# Designing a minibinder against MsrA

The target was peptide methionine sulfoxide reductase MsrA from Nitrobacter winogradskyi.

Target sequence: MTVSTERAVLAGGCFWGMQALLRRYPGVISTRVGYTGGDVPDATYRNHGDHAEAIEVNFDPTVTSYRQLLEFFFQIHDPTTEDRQGYDQGLSYRSAIFYTNEEQKRIAEETIAEIDASGLWPGYVVTDVEPAGPFWEAEPEHQDYLERVPNGYTCHFVRPNWKLPRKQDAGQTAAGGDR

Starting binder sequence: QNNEKDDEELMMLEYDLDAATGEFQAMQEQREKMKENPGGYDPEEFKEFEEAFEIFERQYQQAKQRVEEFLRRNQ

Co-folded model of the target and the binder:
Amino acid sequence: MTVSTERAVLAGGCFWGMQALLRRYPGVISTRVGYTGGDVPDATYRNHGDHAEAIEVNFDPTVTSYRQLLEFFFQIHDPTTEDRQGYDQGLSYRSAIFYTNEEQKRIAEETIAEIDASGLWPGYVVTDVEPAGPFWEAEPEHQDYLERVPNGYTCHFVRPNWKLPRKQDAGQTAAGGDR
Amino acid sequence: QNNEKDDEELMMLEYDLDAATGEFQAMQEQREKMKENPGGYDPEEFKEFEEAFEIFERQYQQAKQRVEEFLRRNQ
Repeated sequence: MTVSTERAVLAGGCFWGMQALLRRYPGVISTRVGYTGGDVPDATYRNHGDHAEAIEVNFDPTVTSYRQLLEFFFQIHDPTTEDRQGYDQGLSYRSAIFYTNEEQKRIAEETIAEIDASGLWPGYVVTDVEPAGPFWEAEPEHQDYLERVPNGYTCHFVRPNWKLPRKQDAGQTAAGGDR
Repeated sequence: QNNEKDDEELMMLEYDLDAATGEFQAMQEQREKMKENPGGYDPEEFKEFEEAFEIFERQYQQAKQRVEEFLRRNQ
């Protein structure tokens, strides 16, 4: 039996923490971490130039949507810090969405515009939106790191308040509060 | 070959510890700033911060323990 899948490629800082959270998101079928978005061929952990640390997510679009996946992505990392995530500084740790088709591009741009309009994040989104290019799979030691070392380093966690209101929720919130 | 795998494992454990140390130090600095400006944060913000602080503290201590255990096993 074949399952129809969609591929998303995302960068939000150290890929250990990104993988640990994204692998558990409903509808996610598989993940791998790697390097993408730069120019170095055959990229490795020690030599990946201007690639970002990234995660490739294959998901079941009948269970979740690309939009829902992006909303989770924006909940688990800070998309407002240029070339940095937590303690990790540099181009490797930038926020980026590598779209695989025009619909993904459109959804990414719409999601970012809604986030910026919401005022719920600590600043404006600096996430790059770029076409997906070659994805260089990271060394086996980097795959599933936090499954082997459950309390290993991560700066990724769900921020419950970094959540776009649905029209229904937004209307109810406005009716219930003065602000 | 085994030496390369041990070197790679140690490198990853040391990165884990270095990153956890840096994050915990940043949390400690932020905690001091919040204590110096108590009017700048409401009680819910402080509670959420303290919960995260405990998580990062434990992460740091366990990263340190993993490096120490690795070094002990490979003596």

Every structure and effect described here was predicted by a structural model, and none was verified by measurement.

## Positions on the binder's two helices

Per the model, Q59E/R66Y probably lowered affinity for the target relative to the starting design. Both mutations lay in helix 2 of the binder, where one added a negative charge and the other replaced a positive side chain with an aromatic ring. Neither the start nor the variant had a reliable placement on the target, so no contacts could explain the loss. The start remained the best design so far.

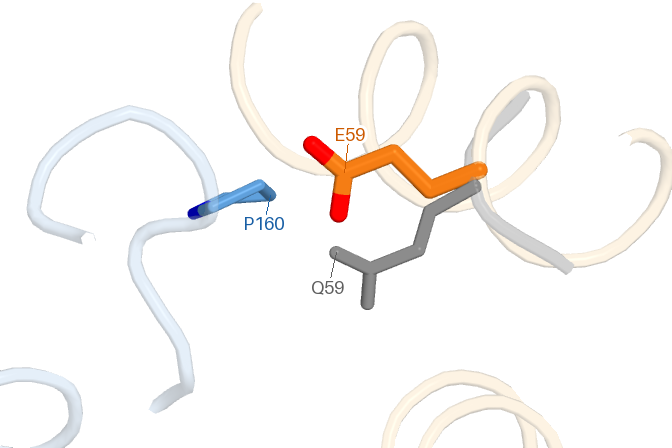
Q59E near target P160, with the old binder laid onto the new pose; in the close-ups the old side chain is gray, the new one orange and the target's residues blue. In every panel, a dashed line is a polar contact in that particular model; only those that persist from model to model count as bonds in the text.

For the R66F variant, we would expect weaker binding than for the start. Phenylalanine put an aromatic ring at the same helix 2 position, this time without a hydroxyl or a second mutation. The binding mode stayed uncertain, leaving the cause unknown, and R66 was retained.

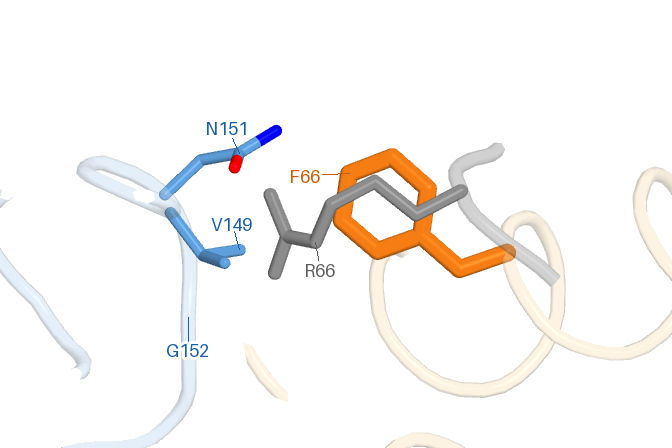
R66F with target V149, N151 and G152.

D16E was flagged by the model as a likely loss of affinity. This helix 1 mutation preserved the negative charge but moved it one methylene farther from the backbone. With no trustworthy complex for either sequence, the effect could not be traced to a contact. The mutation was dropped.

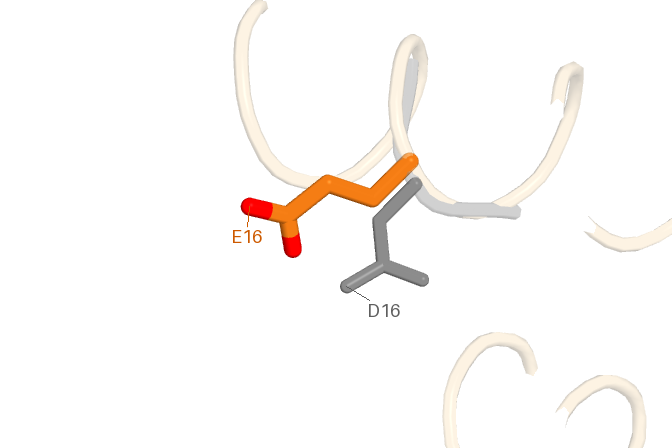
D16E, with the old binder laid onto the new pose and no target residue close enough to be drawn.

According to the model, M11L probably left affinity about where it was. It exchanged a flexible hydrophobic side chain in helix 1 for a branched one of similar size. The binder still had no well-defined place on the target, and the start remained the best design so far.

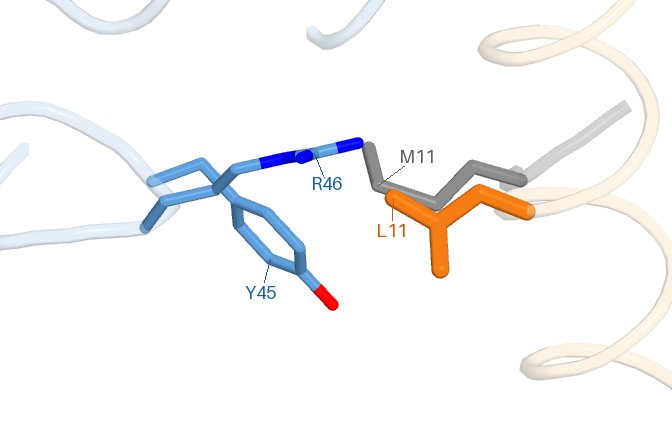
M11L with target Y45 and R46.

## The middle of helix 1

With A19K, we would expect stronger binding than with the start. The model now placed the binder on the target with confidence. The new lysine packed against target W16 and Y153, formed a salt bridge with target D88 and made a hydrogen bond to target Y93.

Lysine suited this site because its hydrocarbon stem could lie against aromatic rings while its charged tip reached polar partners. Alanine was too short to do the same and had no charge. That combination plausibly anchored the helix, and the A19K variant became the best design so far.

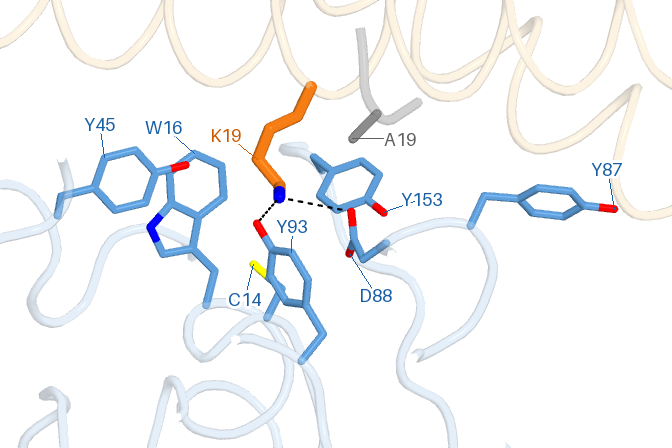
A19K with target C14, W16, Y45, Y87, D88, Y93 and Y153.

Y15I was flagged by the model as a likely large gain in affinity. Position 15 lay one helical turn from K19, on the same face of the binder. Tyrosine had packed against target W16 and R46, whereas isoleucine kept W16 and met target Y45 in place of R46.

A compact, wholly nonpolar side chain probably fitted against these aromatic residues better than the long tyrosine ring did. The lesson was that a smaller side chain could make the better partner. Y15I was carried forward along with A19K.

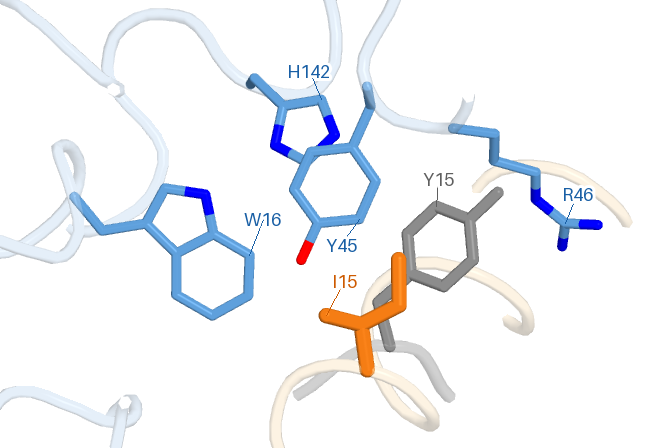
Y15I with target W16, Y45, R46 and H142.

Per the model, M11I/I15Q probably lowered affinity sharply compared with the best design so far. Binder M11 had rested against target E141, but isoleucine there made no lasting contact. Glutamine at position 15 still reached target Y45 but lost W16. Binder F56 picked up a contact with target C155, which evidently did not compensate.

A shorter side chain at 11 and a polar one at 15 could each have loosened the packing of helix 1. This variant alone could not divide the loss between them, and neither mutation was kept.

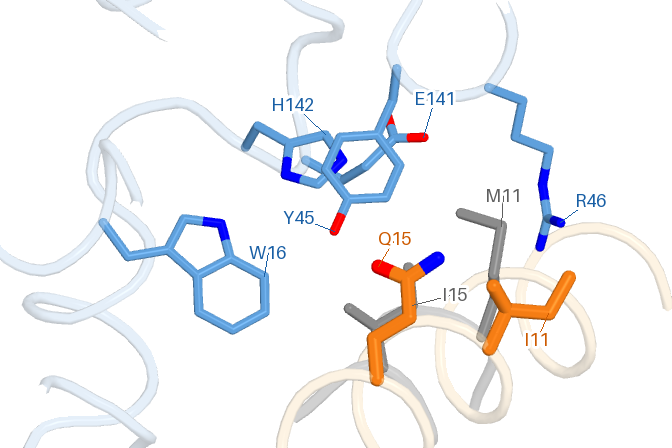
M11I/I15Q with target W16, Y45, R46, E141 and H142.

For the D16Q/G22M variant, we would expect much weaker binding than for the best design so far. In the bound helix, binder D16 had nestled against target W16, Y145, G152 and Y153, with hydrogen bonds to Y145 and to the backbone of Y153. Glutamine kept the packing on W16 and Y153 and the backbone bond, but lost Y145 and G152 altogether.

At position 22, methionine only grazed target Y87, as glycine had. Elsewhere, binder Q62 left target N151 and binder F56 met target C155. The contacts pointed toward a poor fit of the longer, neutral glutamine, although a contribution from G22M could not be excluded. Both mutations were discarded.

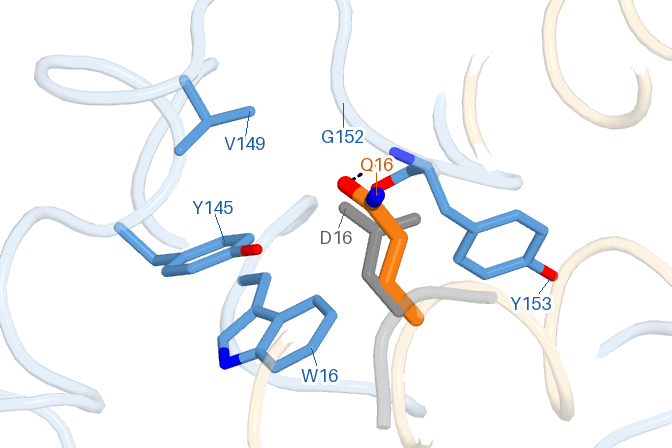
D16Q with target W16, Y145, V149, G152 and Y153.

M12Y/D16T was flagged by the model as a likely large loss of affinity. The complex could no longer be placed reliably. Before the mutations, binder M12 had packed among target W16, E141, H142 and Y145, one turn from the hydrogen bonds made by binder D16.

A rigid tyrosine may have been unable to follow a surface that flexible methionine fitted, and threonine lacked the carboxylate of aspartate. Either change might have unsettled the helix, and their effects were not separated. The best design so far kept M12 and D16.

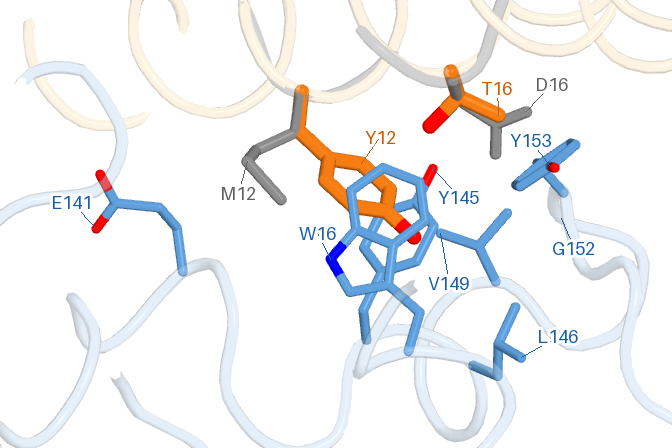
M12Y/D16T, with the variant laid onto the earlier design's pose, among target W16, E141, Y145, L146, V149, G152 and Y153.

## Along the length of helix 1

In the model, E8D/L13H probably made little difference to affinity. Binder E8 had packed against target E141, bringing like charges together. The shorter aspartate gave up that packing but still left a negative charge close to E141. Binder L13 had only brushed target Y145, and histidine made no persistent contact.

The variant thus seemed to shed only marginal contacts while leaving the charge repulsion in place. It was not adopted.

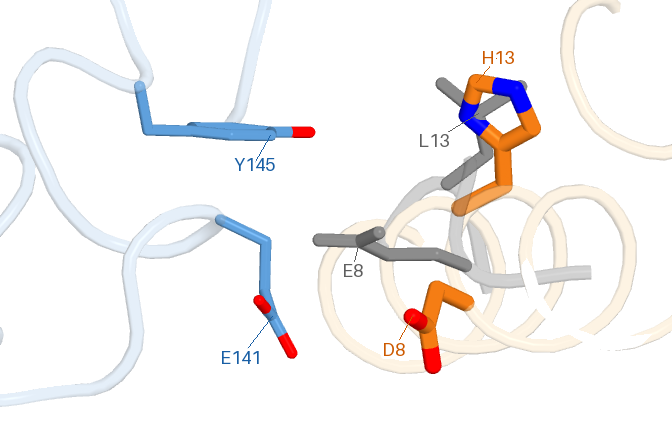
E8D/L13H with target E141 and Y145.

For the M27A variant, we would expect binding on par with the best design so far. Neither methionine nor alanine held a stable contact with the target from this position, farther along helix 1. Binder Q59 stopped packing against target Y153, with no evident cost, which suggested that this contact was dispensable. M27 stayed.

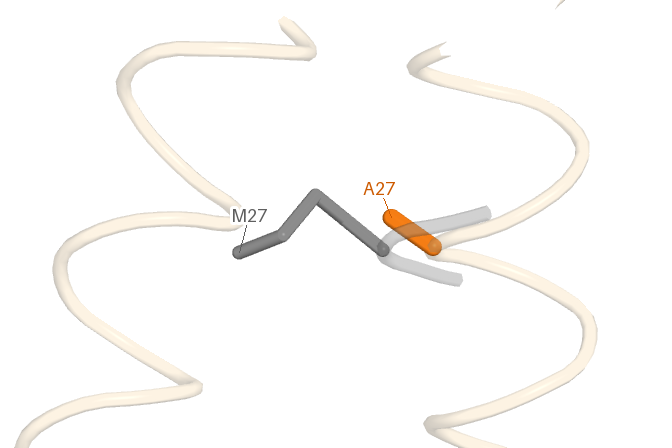
M27A, with no target residue close enough to be drawn.

D7A was flagged by the model as likely neutral for affinity. Position 7 lay near the beginning of helix 1 and did not consistently touch the target with either side chain. Removing a charge that had no partner apparently mattered little, so the best design so far was unchanged.

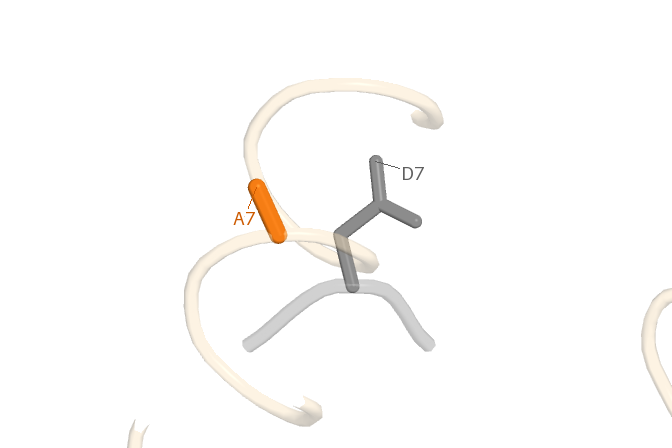
D7A, with no target residue close enough to be drawn.

Per the model, A20L probably reduced affinity. Binder A20 had made only glancing contact with target Y153, and leucine packed against it more fully. However, binder Q59 lost both its packing on Y153 and its hydrogen bond to the backbone of target T154.

The larger side chain may have crowded the region where helix 2 approached this target loop. Since the Q59 packing had also vanished harmlessly with M27A, the lost hydrogen bond was the more plausible cost. A new hydrophobic contact was not enough to improve the design, and A20 was retained.

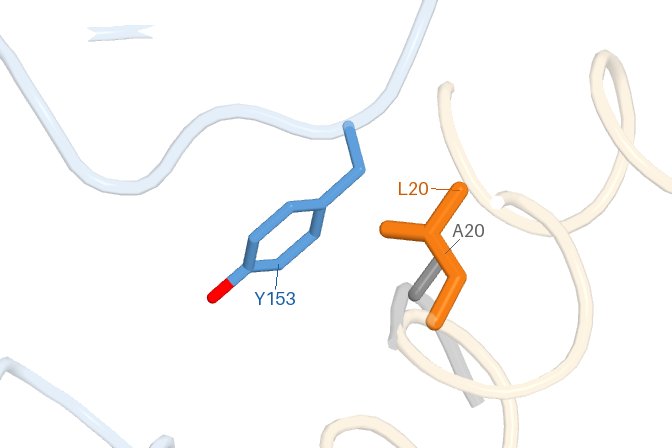
A20L with target Y153.

## The face of helix 1 between positions 8 and 23

With I15Q alone, we would expect weaker binding than with the best design so far. Glutamine packed against target W16 and formed a hydrogen bond to target H142, but lost the contact that isoleucine had made with target Y45. A polar amide must give up bonds to water when it is buried, so the new hydrogen bond probably failed to repay the lost nonpolar packing.

The predicted loss was smaller than for M11I/I15Q, suggesting that M11I had added a cost of its own in that pair. I15 was kept.

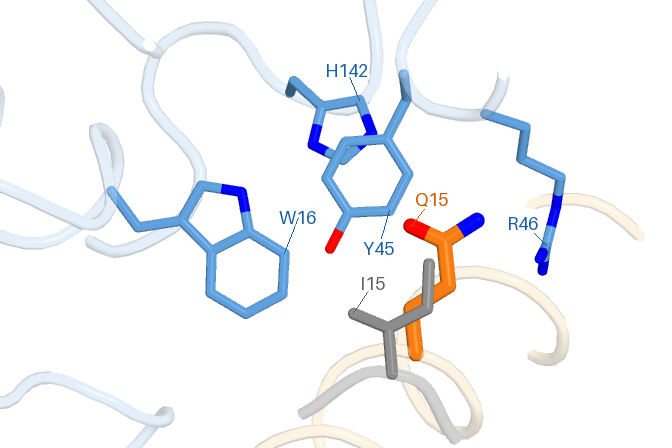
I15Q with target W16, Y45, R46 and H142.

D16H was flagged by the model as a likely large drop in affinity. With this single mutation, the binder no longer settled into a dependable position. Histidine was bulkier than aspartate and lacked its negative charge, so it probably could not fit against target G152 and Y153 while reproducing the hydrogen bonds to target Y145 and the Y153 backbone. It was not carried forward.

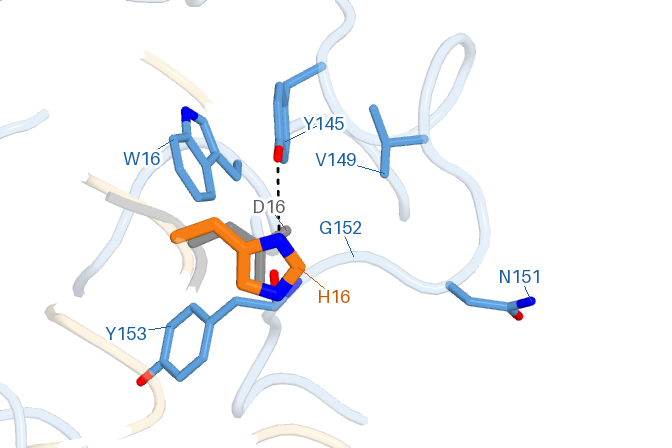
D16H with target W16, Y145, V149, N151, G152 and Y153.

According to the model, D16G probably weakened binding greatly. Glycine kept only a faint contact with target W16, and the hydrogen bonds and remaining packing of aspartate disappeared. Binder Q59 also came away from target Y153.

Glycine could hardly have crowded the site, so the result implied that aspartate contributed useful interactions beyond simply being small. Glycine's tendency to destabilize helices may have added to the loss. D16 stayed in place.

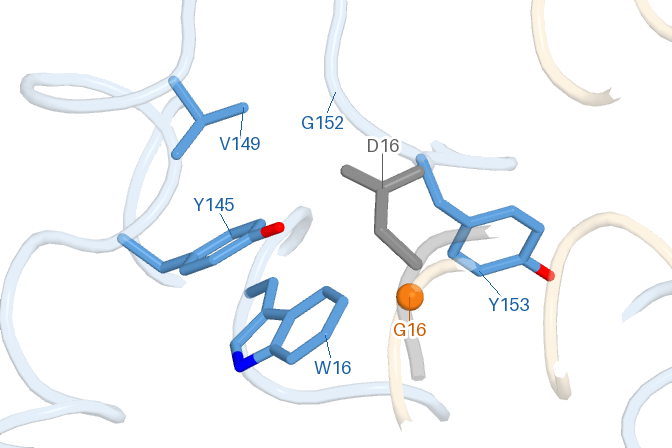
D16G with target W16, Y145, V149, G152 and Y153.

For the E8R/E23A variant, we would expect stronger binding than for the best design so far. Arginine at position 8 only skimmed target E141 and formed no salt bridge, but the close approach of like charges was gone. At position 23, alanine gave up the glutamate's hydrogen bond to the backbone of target Y87 while still packing against that residue. Binder Q59 again lost its packing on target Y153.

Relief of repulsion was a reasonable explanation, consistent with the neutral result for E8D/L13H, which had retained the charge. E23A also removed a negative charge near the loop bearing target D88, and alanine favors helices. Neither mutation was tested alone, so the credit belonged to the pair. Both were carried forward into a new best design so far.

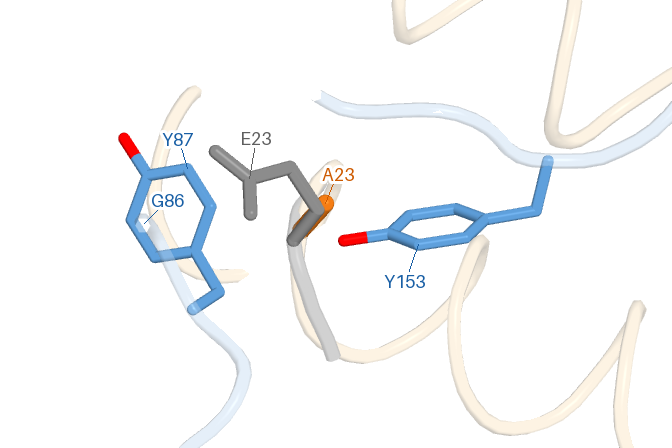
E23A with target G86, Y87 and Y153.

D16N was flagged by the model as a likely loss of affinity against this updated design. Asparagine kept the packing on target W16 and Y145 and the hydrogen bond to the backbone of target Y153. It lost the hydrogen bond to Y145 and the packing on target G152 and Y153, while binder Q59 regained its contact with Y153.

Asparagine nearly matched aspartate in shape, which may explain why the penalty was milder than with histidine or glycine. That a penalty remained suggested that the charged carboxylate, a strong hydrogen bond acceptor, mattered as well as the shape. D16 was retained.

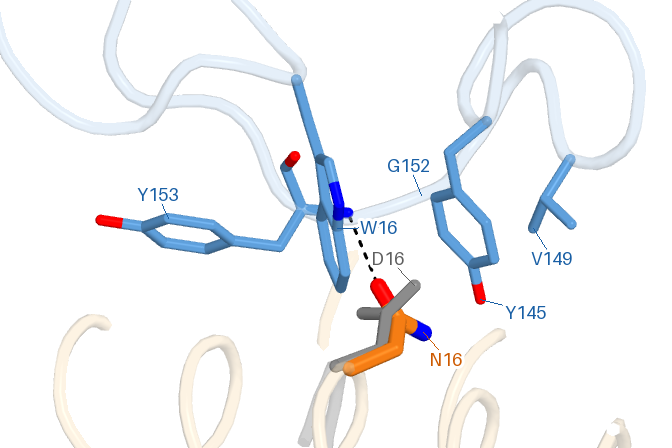
D16N with target W16, Y145, V149, G152 and Y153.

## The assembled interface

The best design overall carried E8R/Y15I/A19K/E23A. It had a confidently modelled interface and was predicted to bind far better than the start.

Final binder sequence: QNNEKDDRELMMLEIDLDKATGAFQAMQEQREKMKENPGGYDPEEFKEFEEAFEIFERQYQQAKQRVEEFLRRNQ

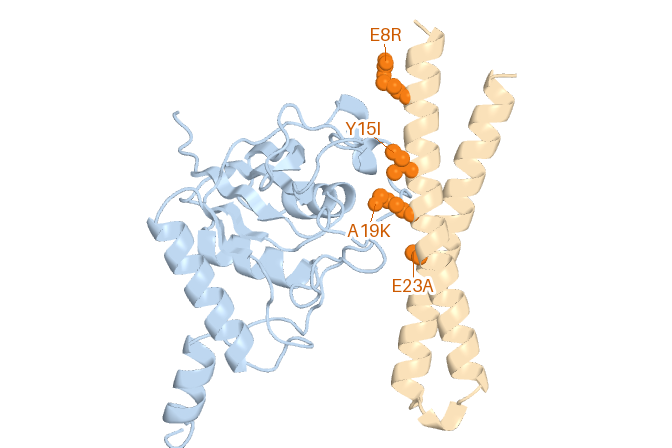
The whole final complex, with the target in pale blue, the binder in pale orange and the side chains that differ from the start as orange spheres.

## What MsrA wants from a binder

The predictions favored a helix that presented binder positions 12, 15, 16 and 19 to a largely aromatic surface. Methionine at 12 lay among target W16, E141, H142 and Y145, although its importance was never tested alone. Position 15 favored compact, nonpolar isoleucine against target W16 and Y45. Position 16 favored a short carboxylate that bonded to target Y145 and the Y153 backbone, and every variant that replaced it fared worse. Position 19 favored a long, positive side chain, and in the final model its lysine packed on target C14 and Y153 while engaging target D88 and Y93.

Around this core, binder A23, A26 and M27 rested against target Y87 in the final model. From helix 2, binder Q59 bonded to the backbone of target T154, while binder Q62 and R66 packed on target N151 and V149, respectively.

The predictions argued against tyrosine or glutamine at binder position 15, any of the tested replacements for aspartate at 16, and the extra bulk of leucine at 20. They also favored removing the acidic side chains at 8 and 23, near target E141 and Y87, with that evidence applying only to the two mutations together.